The target is a putative pre-16S rRNA nuclease from Eubacteriales, possibly one domain of a longer protein. The binder is a nanobody, a single antibody domain that reaches its target mostly through three variable loops (CDRs).

Target sequence: MKIMSVDYGDRRTGIALSDIRGILASPLTVIKESYQPKLAKEIVSLAVDNDVKTVVIGLPRNMDGSYGYRCDECKSLGEAISNINAELNICFEDERLTTVIAHNVLSENNVRGKKRKDTVDAVSAVMILQSYLDKNK

Starting nanobody: EVQLVESGGGLVQPGGSLRLSCAASGGTSGESDWGWFRQAPGKEREFVAAIYPEFDLPAYADSVKGRFTISADNSKNTAYLQMNSLKPEDTAVYYCAKIVNPEPTDWGQGTLVTVSS

The predicted pose of the binder on its target:
């Protein structure tokens, strides 16, 4: 079964999906939802539709290694997902703010509409998932 | 129907560079997602790099970040892998693949890269 990652954001949440062999992480979609219970339902629906057994939620960290203020919200999302579908395995992957910095340098050429912005937001989820896959070979 | 042909492999000393190319023929032209993978003797095939043109950002395995650069020219139906600062542990057969999200579906035959003194 496949593995899914979630880069949980205030207004946009990036979703990535693994291949069936767990080698490659690919961007799937961005969910635009601020209300966590509804977001959790959408994540579960995507997981079921794509034969996912494991959902990896990124835990943001500051550059100094301290936890970002969103870590409690990410854990709450994991609980919400598990409450909807207890058969999904919820894992957390530590991340360091790697994608935000590069976005400012490249955004002027790639911002051609909402489709492009949604695509860039999914890249953070890919980075989370690929790191998880590489560790768990 | 789609055929992928890797080229650019060979023998190189540690610290050297190689540029791999992957040319596709057949199938649909246009935007494609590409991946590079490698398999060392006695090991499982592992991810090296992927590029998703809609995102305008590549993805890399941790072991190659900062040393390898993936690129693609979808108008020529070709992907590239620039490999710098090569190490003996980079020795492997390198495969390219087209990705139909989320699956790598079409594979090349592989090109051998040997990094040795």

Residues are numbered sequentially along each chain shown, not by an antibody scheme. Everything here, structures and outcomes alike, is computed; nothing has been measured in an assay.

In its modelled pose, the starting design lays its second and third CDRs, plus some framework, over a mostly apolar patch of the target. From CDR2, the binder's Tyr52 packs on the target's Ser26 and Pro27 and hydrogen-bonds to Ser26 and the backbone of Ala25. Phe55 packs on Pro27 and Ala122, and Leu57 on Val123. From CDR3, Ile99 packs on Leu24, Asn101 hydrogen-bonds to the backbone of Pro27, and Pro102, Glu103 and Pro104 gather around Asp19. Framework residues Phe37 and Phe47 add contacts to Ile23, Leu24 and Gln130, while Glu46 forms a salt bridge with Lys137.

Each variant below is built from the template, meaning the best design so far, and compared with it.

## Y52S and L57F

What happens when CDR2 trades its Tyr52 for a small serine and its Leu57 for a larger phenylalanine? The variant underperforms the template in silico, so the starting design stays. Tyr52 had its packing and hydrogen bonds around Ala25, Ser26 and Pro27, and Leu57 its packing on Val123. The model settles on no reliable placement for the variant, so no new contacts can be read. Serine is probably too small to replace tyrosine's packing, but the two swaps came together and neither can be blamed alone.

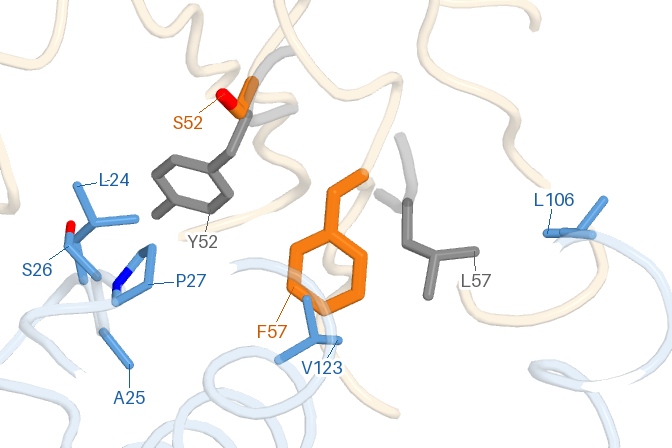
The swaps Y52S and L57F laid onto the earlier design's pose, with old side chains in gray, new ones in orange and target residues in blue, including Ala25, Ser26, Pro27 and Val123. Throughout, dashed lines are the polar contacts of just the one model drawn; only those that persist from model to model count as bonds in the text.

## F55W

Phe55 sits in CDR2. Does a larger aromatic, tryptophan, suit the spot? Predicted affinity increases by a large margin, and F55W joins the template. Trp55 keeps the packing on the target's Pro27 and Ala122 that Phe55 had, and its backbone now hydrogen-bonds to Thr119. Elsewhere, the binder's Phe37 and Pro104 both gain packing on Leu24. The likely reason is size: tryptophan offers this apolar surface a broader aromatic face.

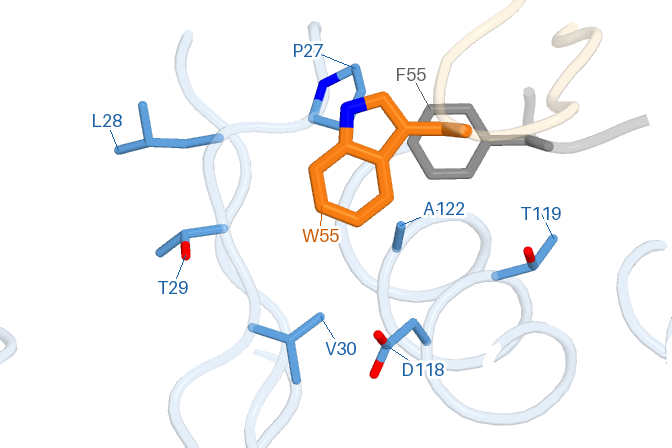
The swap F55W, with target residues including Pro27, Leu28, Thr119 and Ala122.

## P104K

Pro104 lies in CDR3 near an acidic target residue, Asp19. Would a positively charged lysine do better there? No: the variant underperforms in silico, and the template keeps its proline. Pro104 packed on Asp19 and Leu24, whereas Lys104 holds no steady contact, so the hoped-for charge attraction never appears. The whole pose shifts. Phe47 loses Leu24, Tyr52 its hydrogen bond to Ser26 and Leu57 its packing on Pro27, while Asp33, Phe37 and Phe47 pick up new contacts with Ser26, Gln130 and Asp134. A flexible, charged side chain is probably a poor substitute for apolar packing on Leu24.

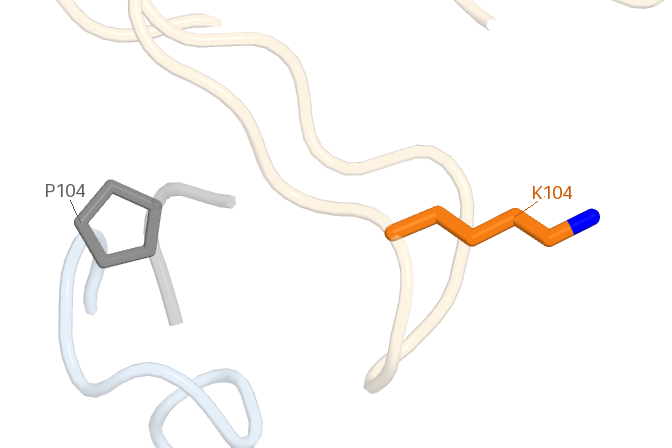
The swap P104K, with the old binder laid onto the new pose and no target residue close enough to be drawn.

## D56S

Asp56 is next to Trp55 in CDR2. Does removing its negative charge matter? Hardly: the variant performs on a par with the template, which stays as it is. Asp56 made only loose contact with the target's Val105, Asn109 and Val111, and Ser56 is just as loosely placed near Val105, Asn109, Lys115 and Thr119. The binder's Asp62 does end up close to Asp134, a pairing of like charges. With so little contact at stake in this pose, a small effect is unsurprising.

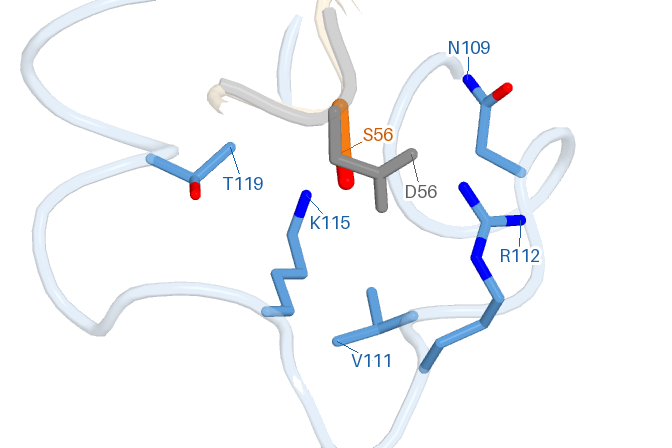
The swap D56S, with target residues including Asn109, Lys115 and Thr119.

## W55F and N101Y

What if position 55 returns to phenylalanine while Asn101, in CDR3, becomes tyrosine? Predicted affinity decreases sharply, and the template is kept. Trp55 had its packing on Pro27 and Ala122 and its backbone hydrogen bond to Thr119; Asn101 had its hydrogen bond to the backbone of Pro27. Neither new residue has a trustworthy placement. Because the template differs from the starting design only by F55W, undoing that swap would already be expected to cost a lot. What N101Y adds to the loss can't be told.

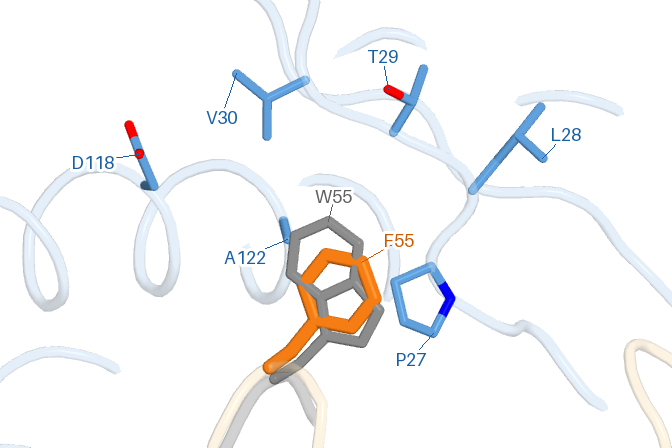
The swap W55F, with target residues including Pro27, Leu28 and Ala122.

## W55L

Is an aromatic ring needed at position 55, or would leucine, also apolar, be enough? Leucine falls far short: the variant strongly underperforms in silico, and Trp55 remains in the template. The tryptophan's contacts with Pro27, Ala122 and Thr119 have no readable replacement, since the model finds no dependable pose. Leucine is both smaller and non-aromatic, so it probably covers too little of the patch.

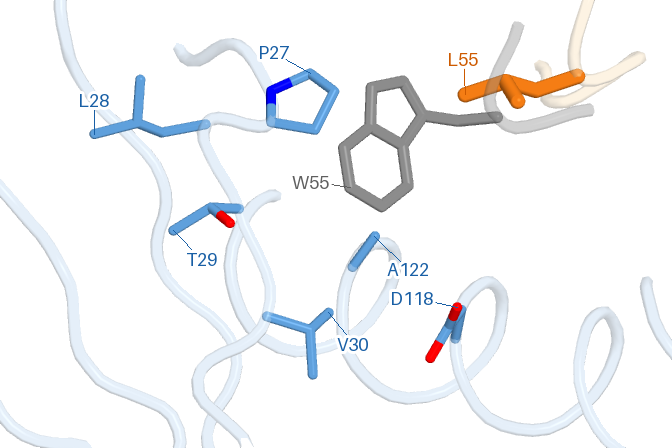
The swap W55L laid onto the earlier design's pose, with target residues including Pro27, Leu28 and Ala122.

## Y52Q

Tyr52 both packs and hydrogen-bonds. Can glutamine, polar but without a ring, take over? The variant does far worse than the template in silico, so Tyr52 stays. It had been packing on Ser26 and Pro27 while hydrogen-bonding to Ser26 and the backbone of Ala25. Gln52 gets no clear placement. Glutamine can still hydrogen-bond, which suggests that the lost aromatic surface matters.

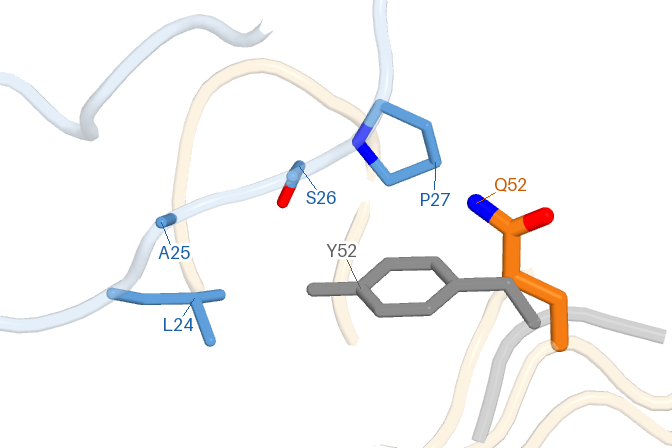
The swap Y52Q laid onto the earlier design's pose, with target residues Leu24, Ala25, Ser26 and Pro27.

## Y52E

And if the side chain at position 52 carries a negative charge, as glutamate does? Predicted affinity again decreases by a wide margin, leaving the template unchanged. The same tyrosine contacts with Ala25, Ser26 and Pro27 are at stake, and once more the modelled pose is too uncertain to show what replaces them. A charge is likely to be costly to bury against a surface as apolar as Ala25 and Pro27.

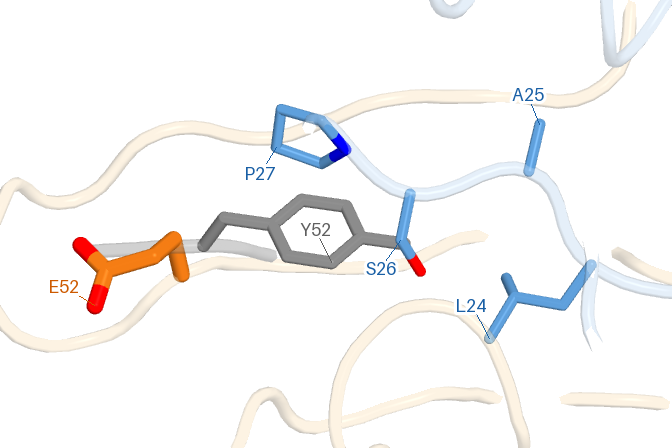
The swap Y52E laid onto the earlier design's pose, with target residues Leu24, Ala25, Ser26 and Pro27.

## Y52I

Would a purely greasy side chain, isoleucine, work at position 52? This variant also underperforms heavily in silico, and the template holds. Isoleucine could in principle pack on Pro27, but its side chain cannot form the hydrogen bonds that Tyr52 made to Ser26 and the backbone of Ala25. That is a plausible cause, though without a confident pose it can't be checked.

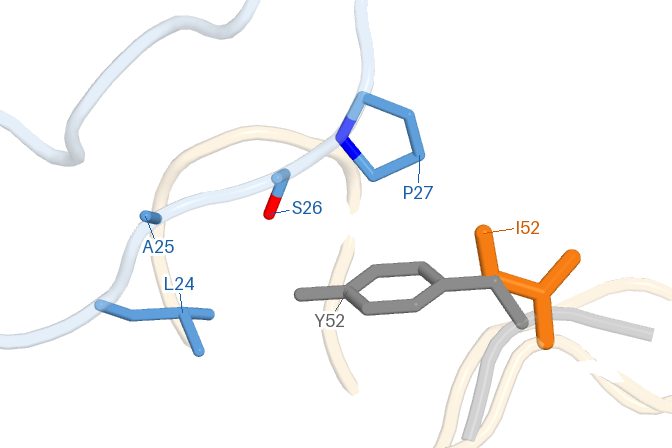
The swap Y52I laid onto the earlier design's pose, with target residues Leu24, Ala25, Ser26 and Pro27.

## W55Y

Tyrosine is aromatic too, so can it stand in for Trp55? Predicted affinity decreases by a large margin, and the template keeps tryptophan. Here the contacts are readable, and they look respectable: Tyr55 still packs on Pro27 and Ala122 and adds Thr119 and Val123. What goes is the backbone hydrogen bond to Thr119, and Leu57 exchanges Pro27 for Val105. These changes don't clearly account for so large a drop; tyrosine's smaller ring system may be part of it.

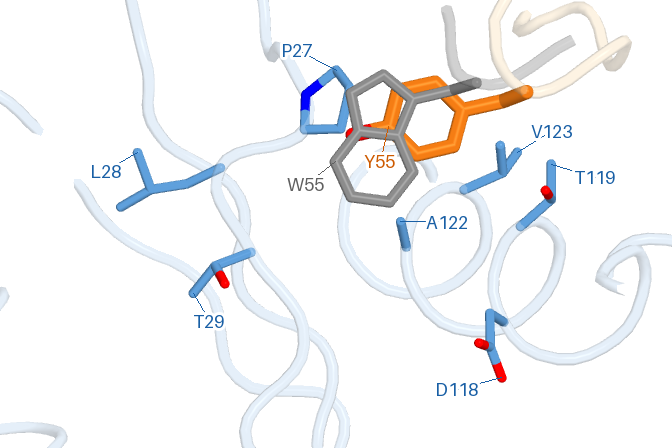
The swap W55Y, with target residues including Pro27, Thr119, Ala122 and Val123.

## P102Y

Pro102 sits in CDR3. What does a tyrosine do in its place? The variant outperforms the template in silico, and P102Y is carried forward. Pro102 packed on Leu17, Ser18 and Asp19; Tyr102 keeps Leu17 but turns to Ser26 and Leu28. Next to it, Glu103 gains a salt bridge with the target's Lys2, while Asn101 gives up its hydrogen bond to the backbone of Pro27. The aromatic ring probably gives Leu17 and Leu28 more to pack against.

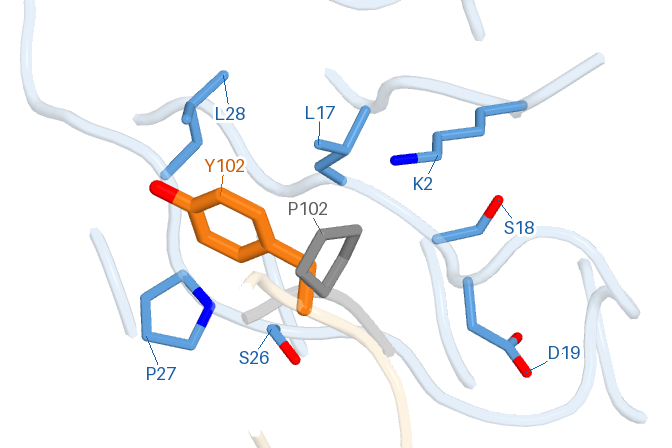
The swap P102Y, with target residues including Lys2, Leu17, Ser26 and Leu28.

## P58T and P104I

Two prolines change at once, Pro58 in CDR2 to threonine and Pro104 in CDR3 to isoleucine. Does the pair help? Predicted affinity increases greatly, and both swaps enter the template. Pro58 had no steady contact; Thr58 pairs backbone to backbone with His103 and packs on Val105. Ile104 keeps Pro104's packing on Asp19 and adds Ile23. The pose shifts too: Tyr52 gains Val126 but loses its hydrogen bond to Ser26, and Leu57 gains Thr119. Proline restricts backbone pairing in a way threonine does not, which may contribute, but the gain can't be divided between the two swaps.

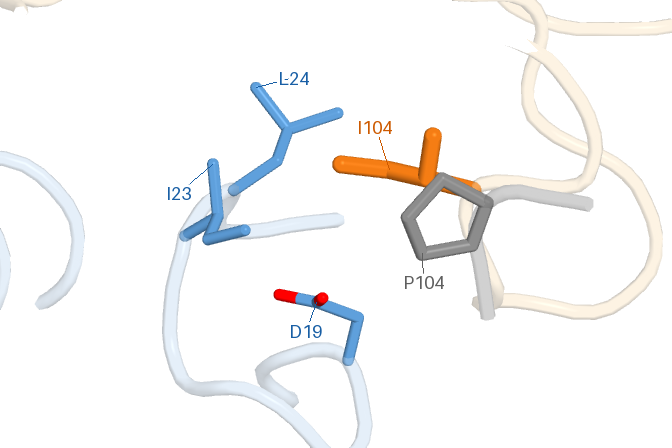
The swap P104I, with target residues Asp19, Ile23 and Leu24.

## T58S

Does position 58 need threonine itself, or will the smaller serine do? The variant comes out level with the template, which keeps Thr58. Ser58 retains the backbone pairing with His103 but loses the packing on Val105. Meanwhile Leu57 trades Val123 for Ala102 and His103. Threonine's extra bulk seems to matter little as long as the backbone pairing survives.

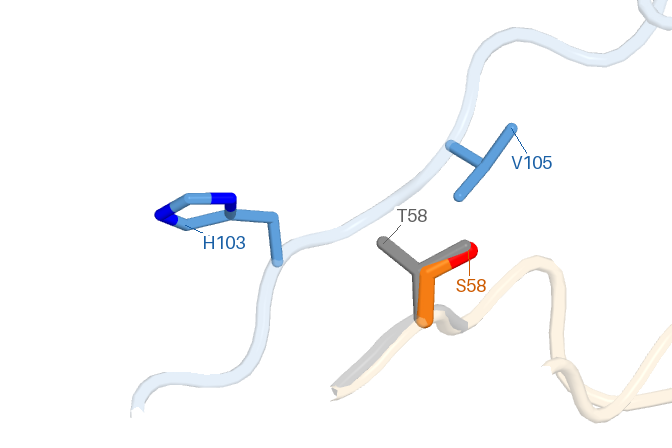
The swap T58S, with target residues His103 and Val105.

## Y102M

Methionine is long and apolar. Can it replace Tyr102? It underperforms the template in silico, so tyrosine stays. Yet Met102 packs on the same Leu17, Ser26 and Leu28, and Leu57 even gains Ala122. The contacts therefore don't explain the loss; the missing aromatic ring is one possible cause.

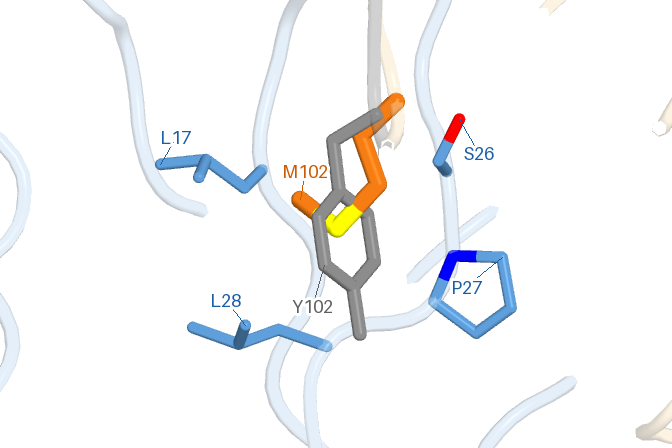
The swap Y102M, with target residues Leu17, Ser26, Pro27 and Leu28.

## Y52I and A59V

Does isoleucine at position 52 fare any better in the newer template, now alongside a slightly larger valine at CDR2's Ala59? The variant underperforms by a wide margin, and the template stands. Tyr52 hydrogen-bonded to the backbone of Ala25 and packed on Ala25, Ser26, Pro27 and Val126; Ile52 keeps only Pro27. Val59 packs on Val100 in place of Ala102, Trp55 loses Leu28 and Tyr102 loses Leu17. Y52I alone was similarly costly in the earlier template, so it is the likelier culprit, but the share due to A59V is unknown.

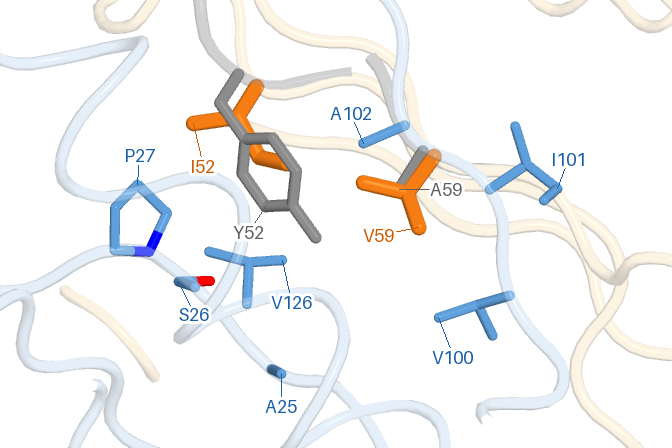
The swaps Y52I and A59V, with target residues including Ala25, Pro27, Val100, Ala102 and Val126.

## The design that comes out on top

The best design carries F55W, P58T, P102Y and P104I, and in silico it outperforms the starting design by a large margin. Its modelled interface is confident. Trp55 now reaches from Pro27 to Val30 and across to Thr119 and Ala122, and Glu54 forms a salt bridge with Arg116.

Final nanobody: EVQLVESGGGLVQPGGSLRLSCAASGGTSGESDWGWFRQAPGKEREFVAAIYPEWDLTAYADSVKGRFTISADNSKNTAYLQMNSLKPEDTAVYYCAKIVNYEITDWGQGTLVTVSS

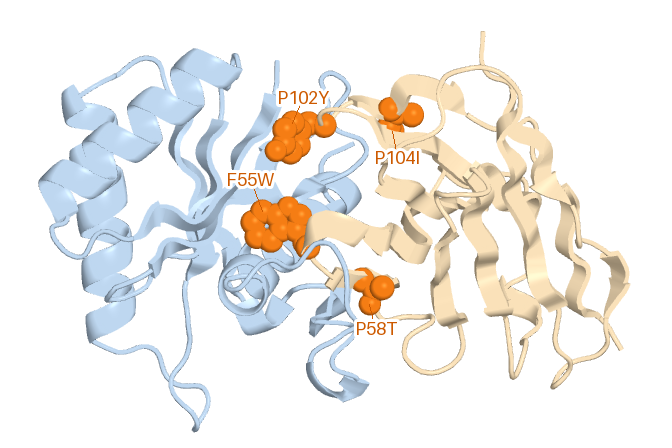
The whole final complex, with the target in pale blue, the binder in pale orange and the side chains that differ from the start as orange spheres.

## What this target wants from a binder

The predictions favor a broad, aromatic hold on the apolar patch around the target's Pro27. Position 55 is the clearest case: tryptophan is preferred, and leucine and tyrosine each cost a lot, as did phenylalanine in the starting design. Position 52 wants tyrosine, which combines a ring with hydrogen bonding; glutamine, glutamate and isoleucine each failed badly in its place. Position 102 favors tyrosine over both proline and methionine, beside Leu17 and Leu28.

Position 58 appears to need a residue that allows backbone pairing with His103, and threonine and serine serve equally well. At position 104, lysine is best avoided, while isoleucine looks promising near Asp19 and Ile23, though it was only tried together with P58T. Position 56 tolerated serine, at least in the earlier pose. The effects of L57F, N101Y and A59V remain open, because each was tried only alongside another swap.